Scientist: How can a small helical binder grip a surface where exposed aromatic rings sit among charged side chains and open backbone groups? That is the problem at this site on bacterial acetolactate synthase.

The target sequence is: MTEADPIAVPSGQAVTLIDTIWNEPGPAGLTFRFRFLTPGIAAGGGVDYDTAFADMVALCESYVLPRVAEVVPPPVQVIVSLSDRPVPFGEADPDATQYFEAFSIRDGHCIWEAF

The starting minibinder is: QKYTPEIKKEYKEIKKKIAKTLKEARKKKGLTLTEARKYRSMMMFMLEDGIKTFEKGKKEVLKELKKLQ

Predicted starting complex, target first:
């Protein structure tokens, strides 16, 4: 059963969830991946990286946090990714525009992993 | 388990190298904050999502870092 809830982001661009990956750890450890379809990030689509970055932070805070708040054990990181077209997990598509940000969760907030 | 303790250590080390390289590129090559975030995003994708093995992802990241040095 597929749910297509409206997902609001600061840019107002269209956002839909492609999938969530729960069972594929990352090299940092337990990692939950929220993968979104965002056609607006394509070349000529009007959403540049700075705009998309703010949307990814908002998605982590407003979409990801409520959905992982009660999960035990908590993840060491969560990943928000945007793609202008569906790309299977574990694959790269040179024609796709894809943005990717990792966050840790601390005190009920997403912390951007600057390194 | 896909990630041995050695790979986890290598991951921490390559993240530090990414950060150092981007910081130096910002200081010395005029890289903007936006450009640094995009490079970081691409390299994290290579390590976390878009390349099936850690070894291949690390190799691609090292190639990208070399271009920034």
């Amino acid at each position: 059963m597929t749910e297509a809830d409206p997902i609001a982001v600061p840019s107002g661009q269209a956002v839909t969830l492609i999938d969530t990956i729960w069972n594929e750890p990352g090299p940092a450890g337990l990692t939950f991946r929220f993968r979104f379809l965002t056609p607006g990030i394509a070349a000529g689509g009007g959403v540049d990286y700075d705009t998309a970055f703010a949307d990814m932070v908002a998605l982590c805070e407003s979409y990801v946090l409520p959905r992982v708040a009660e999960v035990v054990p908590p993840p060491v990181q969560v990943i928000v990714s945007l793609s202008d077209r569906p790309v299977p997990f574990g694959e790269a598509d040179p024609d796709a525009t894809q943005y990717f940000e990792a966050f840790s969760i601390r005190d009920g907030h997403c912390i951007w992993e600057a390194f | 388990q896909k990630y041995t303790p050695e790979i986890k250590k290598e991951y921490k080390e390559i993240k530090k190298k990414i950060a150092k390289t981007l910081k130096e590129a910002r200081k010395k090559k005029g890289l903007t904050l936006t450009e640094a975030r995009k490079y970081r995003s691409m390299m994290m994708f290579m390590l976390e999502d878009g390349i099936k093995t850690f070894e291949k992802g690390k190799k691609e990241v090292l190639k990208e870092l070399k271009k920034l040095q």

Colleague: Its second helix lies across the target's strands, while its first meets target loop residues P27 and F115. All structures here are computer models, and the effects on binding are predicted from them, not measured.

Scientist: What happens with Y11W+R37Q+L47F?

Colleague: In the binder's first helix, Y11 touches target P27 and A28. In the second, R37 meets target Y49 and L47 grazes P27. The design is predicted to bind worse, so the start remains the running best. No reliable bound arrangement emerges, leaving the cause open.

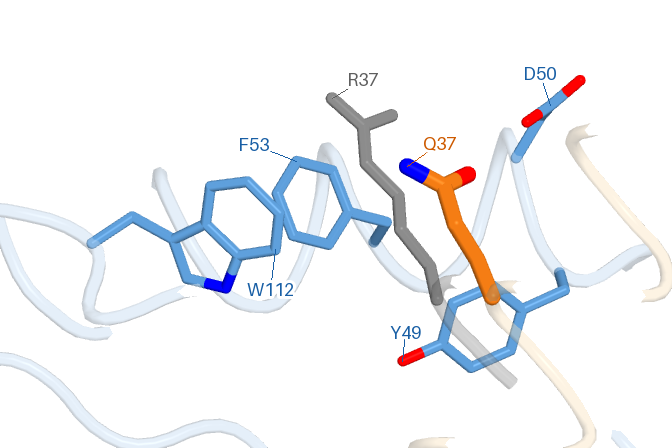
R37Q near target Y49, D50, F53 and W112, with the old side chain gray, the new orange and target residues blue. Throughout, dashed lines are the polar contacts of just the one model drawn; a bond that most other predictions lack is treated as absent in the text.

Scientist: And Y11F+R40I?

Colleague: Y11 touches target P27 and A28, while second-helix R40 pairs with target E101, hydrogen-bonds to E113's backbone and contacts W112 and F115. Predicted affinity rises, making this the running best. F11 keeps target P27 and I40 rests against F115. Nonpolar contact may suit these rings, though neither change is isolated.

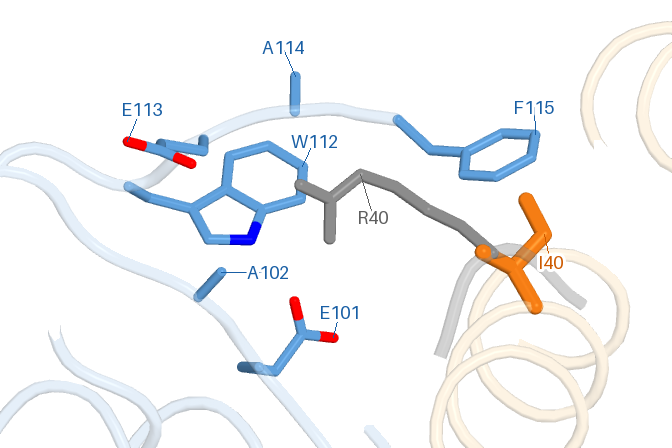
R40I beside target E101, W112, E113 and F115.

Scientist: From there, what about M43F+M44K+E48T?

Colleague: All lie in the second helix. M43 has no steady partner, M44 touches target F100 and F115, and E48 touches target P27 and F100. The calculation favors this design, and all three changes carry forward. F43 grazes target F115 and T48 keeps P27. K44 retains both aromatic contacts, adding a salt bridge to target E101 and hydrogen bonds to the E113 and A114 backbones. Lysine plausibly fits because its carbon chain lies against rings while its charged tip reaches oxygens.

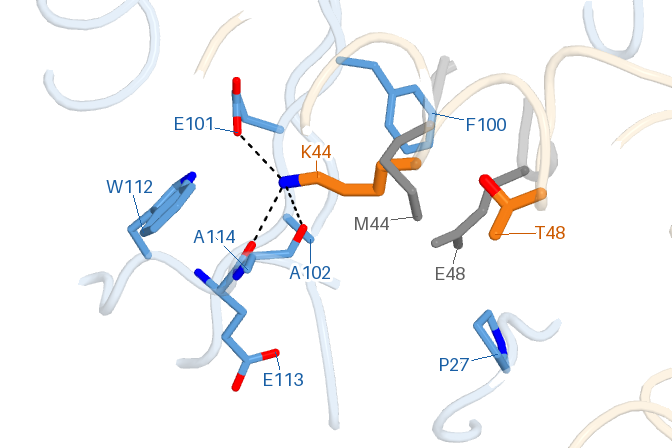
M44K+E48T with target P27, F100, E101, E113 and A114.

Scientist: How does F11L+F43H+K44Q fare?

Colleague: F11 now touches target P27 and F115, F43 grazes F115, and K44 holds its polar network. These changes are predicted to impair binding. L11 keeps only target P27, H43 has no steady contact, and Q44 keeps only F100. Neutral glutamine cannot form the salt bridge, and all three positions lose target F115, so either loss may matter.

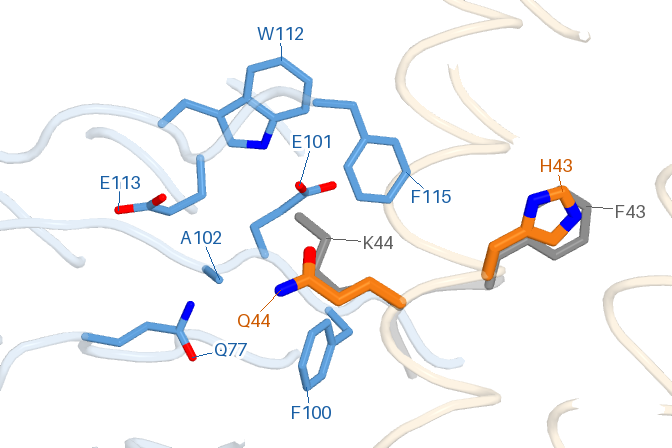
K44Q+F43H near target F100, E101 and F115.

Scientist: What about P5K+K38E+K44M?

Colleague: First-helix P5 has no steady contact, second-helix K38 lies against target Y49 and Y99, and K44 pairs with target E101. Predicted affinity falls sharply. E38 keeps only Y49, and M44 touches target A102 and F115 without polar bonds. Losing two positive charges at an acidic surface probably hurts.

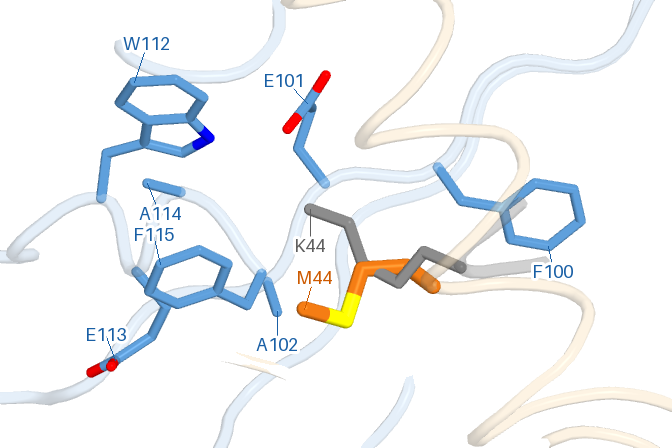
K44M among target F100, E101, A102 and F115.

Scientist: And I40R+K44M+G50N?

Colleague: I40 touches target A114 and F115, K44 bridges to E101, and binder loop residue G50 shares a backbone hydrogen bond with target A92. The calculation strongly disfavors this design. R40 takes over the salt bridge, but the bonds to target E113 and A114 vanish, and N50 touches A92 without bonding. Pairing the charge alone seems insufficient.

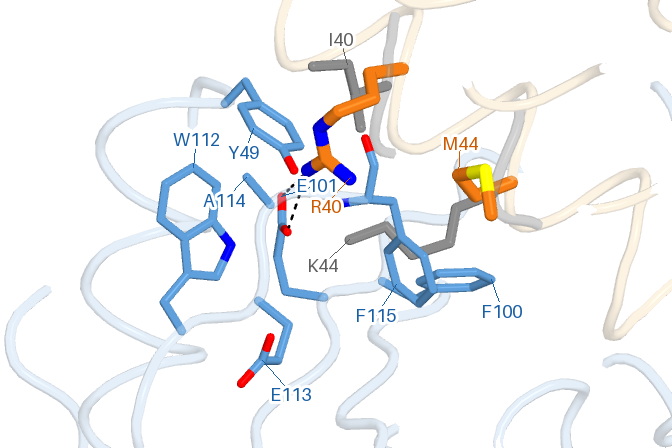
K44M+I40R near target E101, E113, A114 and F115.

Scientist: What does Y3F+K44M+T48E do?

Colleague: Y3, in the binder's opening loop, touches target G26 and P27. T48 also meets P27, and K44 bonds to target E101, E113 and A114. The design is predicted to bind much worse. F3 keeps its contacts and E48 gains target F100 and R33, but M44 holds only F100 and F115. That points to the lost lysine tip.

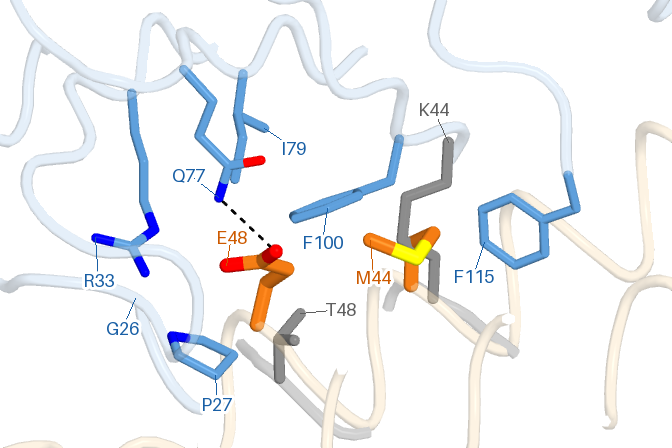
K44M+T48E with target P27, R33, F100 and F115.

Scientist: And F11Y+I40K+K44M?

Colleague: All three original residues touch target F115, with K44 also bonding to E101, E113 and A114. Predicted affinity falls. Y11 trades target F115 for A28 and M44 makes no polar bonds, while K40 picks up E101 and E113. That partial replacement may explain why the drop is smaller than in the other K44M designs.

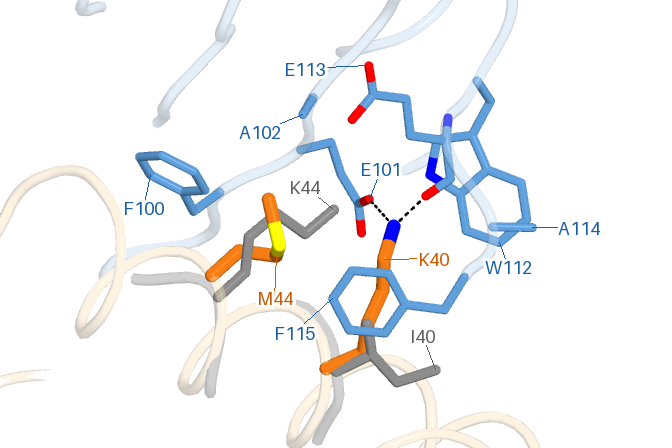
K44M+I40K beside target E101, E113, A114 and F115.

Scientist: How about K38Y+T48N+I51L?

Colleague: K38 contacts target Y49 and Y99, T48 meets P27, and binder loop residue I51 brushes target G90. This set is disfavored by the calculation. Those contacts all persist, and N48 adds target F100, so the contacts do not explain the result.

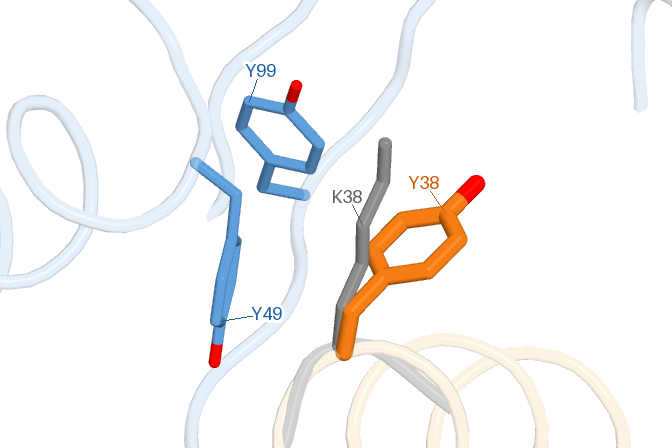
K38Y beside target Y49 and Y99.

Scientist: What comes of I18W+R37V+G50Y?

Colleague: First-helix I18 touches target F115, R37 lies against target Y49, F53 and W112, and G50 bonds to target A92. The changes are predicted to impair binding severely. The binder cannot be placed with confidence, so crowding by the new rings and valine's shorter reach are only possibilities.

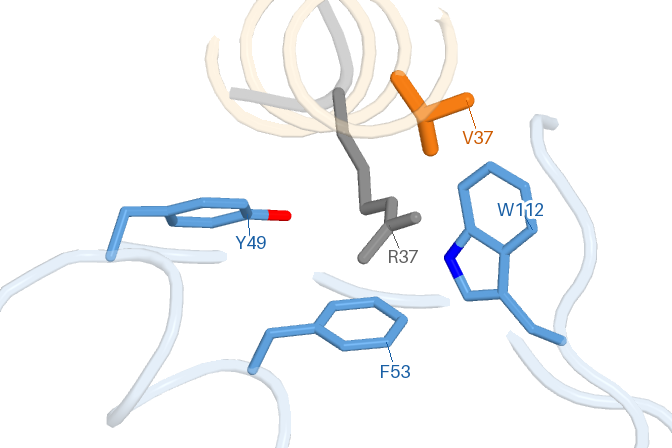
R37V laid onto the earlier design's pose, near target Y49, F53 and W112.

Scientist: And F11S+I18Q+K52V?

Colleague: F11 spans target P27 and F115, I18 also meets F115, and binder loop residue K52 skims target G90. Predicted affinity falls steeply. There is no dependable model of the complex, but polar residues at binder positions 11 and 18 would plausibly remove the nonpolar cover around F115.

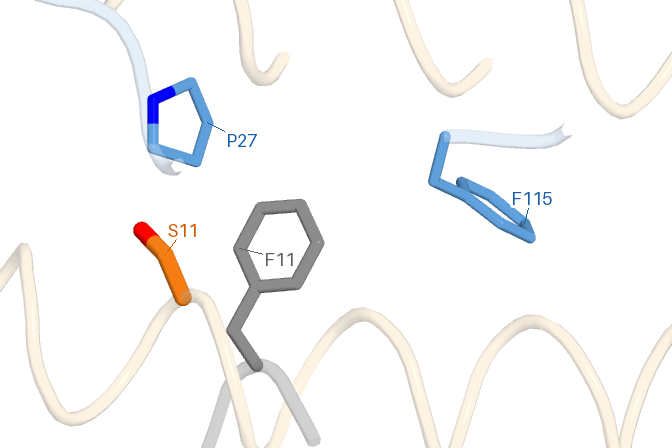
F11S with target P27 and F115.

Scientist: What about Y3T+K38L+D49P?

Colleague: Y3 touches target G26 and P27, and K38 meets target Y49 and Y99. Binder D49, ending the second helix, forms a salt bridge with target R33 and contacts F89 and F100. The design is predicted to bind far worse. L38 keeps its partners, but T3 disengages and P49 makes only glancing contacts. Proline removes the charge and may distort the helix end.

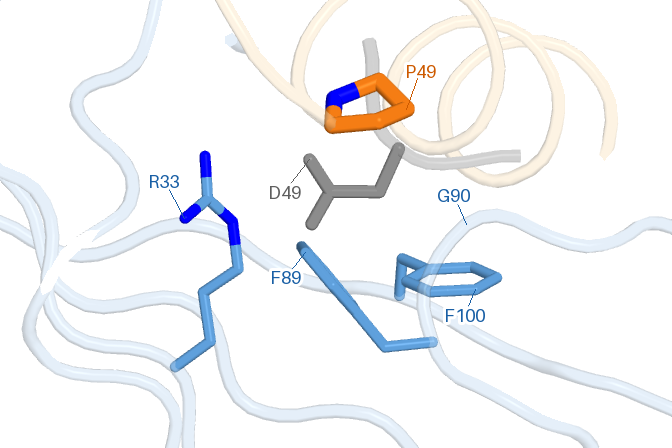
D49P near target R33, F89, G90 and F100.

Scientist: How does F11Y+F43I+K44L compare?

Colleague: F11 touches target P27 and F115, F43 brushes F115, and K44 pairs with E101. The design is heavily disfavored by the calculation. Y11 loses target F115, I43 settles against it, and L44 contacts target F100, E101, A102 and F115. Leucine fills the space but probably leaves E101 covered without a charge partner.

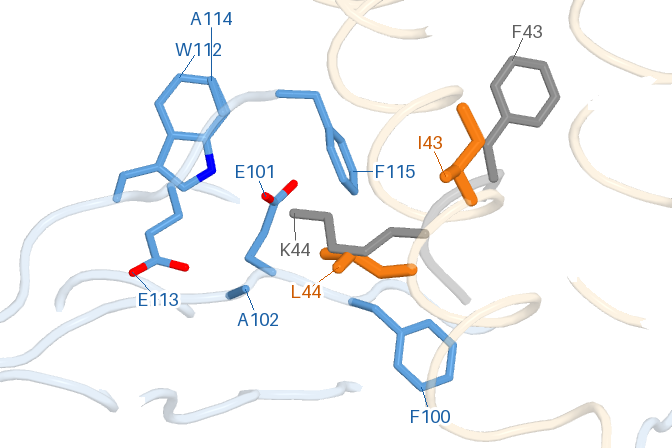
K44L+F43I among target F100, E101, A102 and F115.

Scientist: And K2E+K8R+G50A?

Colleague: Near the binder's start, K2 has no steady partner and K8 grazes target P27, while G50 bonds to target A92. Predicted affinity falls a long way. E2 and R8 stay peripheral, but A50 loses the backbone bond, and binder F45 also loses A92. Glycine may allow a turn that even a methyl group disturbs, although K2E's charge reversal could contribute.

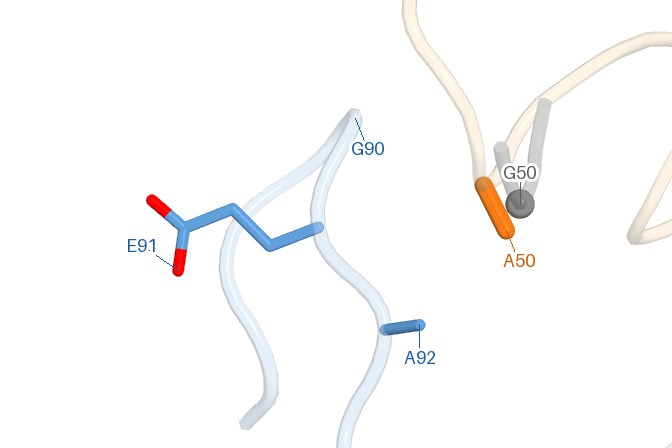
G50A beside target G90, E91 and A92.

Scientist: What does K15I+R37K+F43D do?

Colleague: First-helix K15 touches target F115, F43 grazes it, and R37 meets target Y49, F53 and W112. This design is predicted to bind much worse. No trustworthy placement results, so the cause is uncertain, though aspartate may be unwelcome near this acidic, aromatic patch.

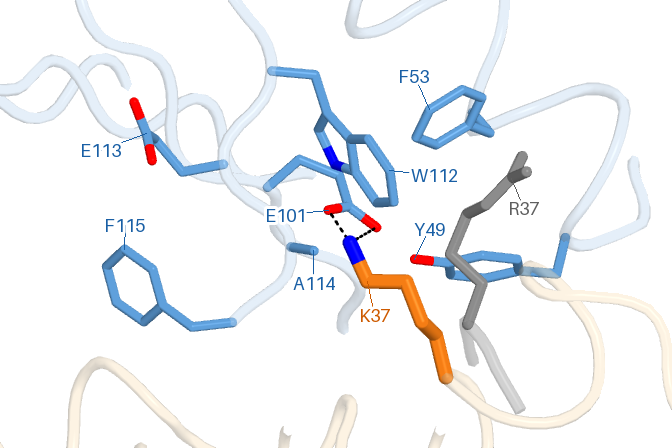
R37K near target Y49, F53 and W112.

Scientist: What happens with M42K+I51P+G57A?

Colleague: Second-helix M42 and third-helix G57 lack steady target contacts, and I51 only brushes target G90. The combination is predicted to improve binding and becomes the running best. P51 rests against target E91 and A92, while K42 and A57 stay off the interface. Elsewhere, binder T34 gains target Y49, while binder R37 loses target F53 and W112, and binder K38 loses target Y99. Proline may stiffen the loop and alanine may steady its helix, but the contributions of the three changes cannot be separated.

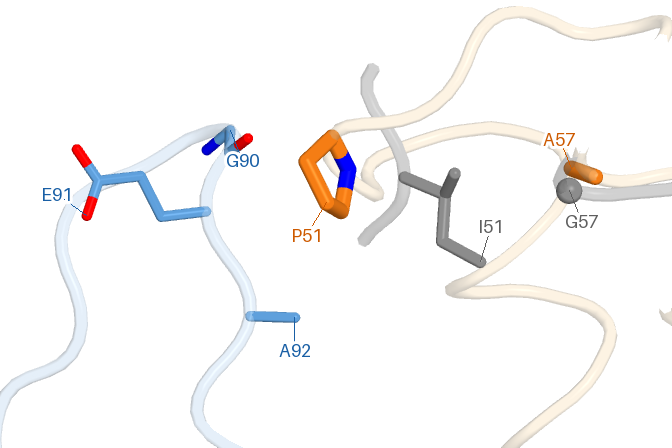
I51P+G57A with target G90, E91 and A92.

Scientist: And S41D+K44F?

Colleague: Second-helix S41 hydrogen-bonds to target F100's backbone, and K44 pairs with neighboring E101. The calculation strongly disfavors this design. D41 bonds to target Y49 instead and sits near E101, while F44 touches target I79, A102 and F115. A salt bridge gives way to likely repulsion between two acids.

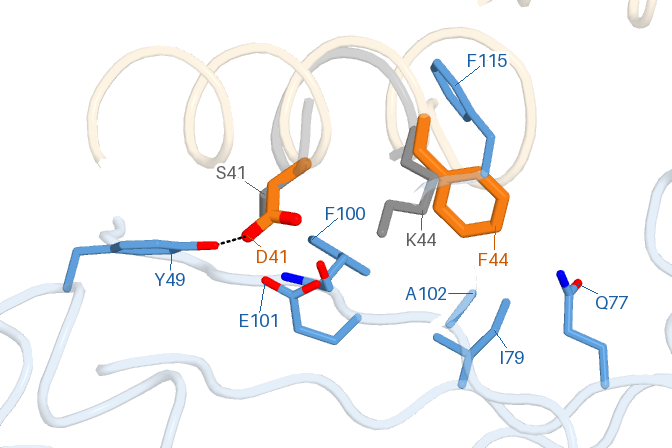
K44F+S41D near target Y49, I79, F100, E101 and F115.

Scientist: What about Y3L+I18V+D49L?

Colleague: Y3 touches target G26 and P27, I18 meets F115, and D49 pairs with target R33. Predicted affinity falls sharply. L3 keeps P27 and V18 keeps F115, but L49 only skims the target and binder P51 loses its contacts. As with D49P, the missing salt bridge is a likely cause, though both designs also replace Y3.

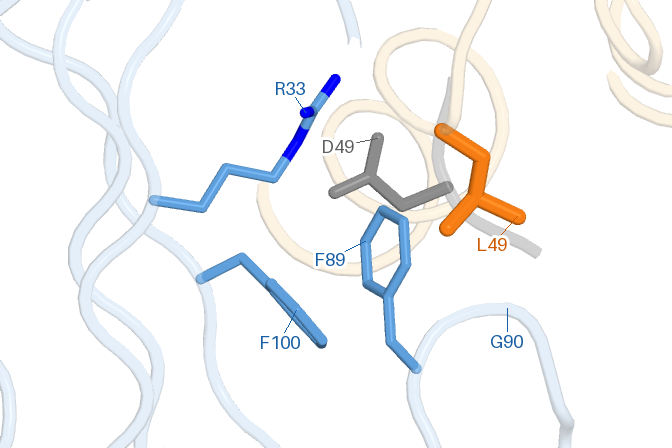
D49L near target R33, F89, G90 and F100.

Scientist: Which design is best overall?

Colleague: The one carrying Y11F+R40I+M42K+M43F+M44K+E48T+I51P+G57A, which is predicted to bind far better than the start: QKYTPEIKKEFKEIKKKIAKTLKEARKKKGLTLTEARKYISKFKFMLTDGPKTFEKAKKEVLKELKKLQ

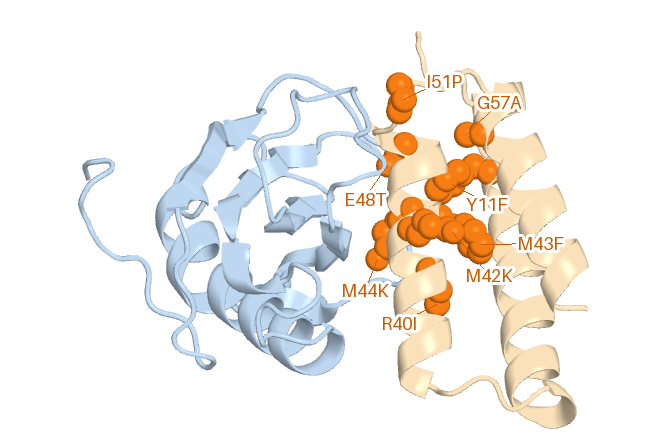
The final complex, with target pale blue, binder pale orange and changed side chains as orange spheres.

Scientist: So what does this target want?

Colleague: The predictions favor lysine at binder position 44, lying against target F100 and F115 while bonding to E101 and nearby backbone. They favor nonpolar F11, I18 and I40 around target F115, Y3 against target P27, S41 bonding to target backbone, and D49 opposite target R33. Glycine then proline at binder positions 50 and 51 suit the target loop around A92. Since changes come in groups, these are inferences, but the predictions argue against an uncharged residue at 44 or 49, an acid near target E101, polar replacements at 11 and 18, and any side chain at 50.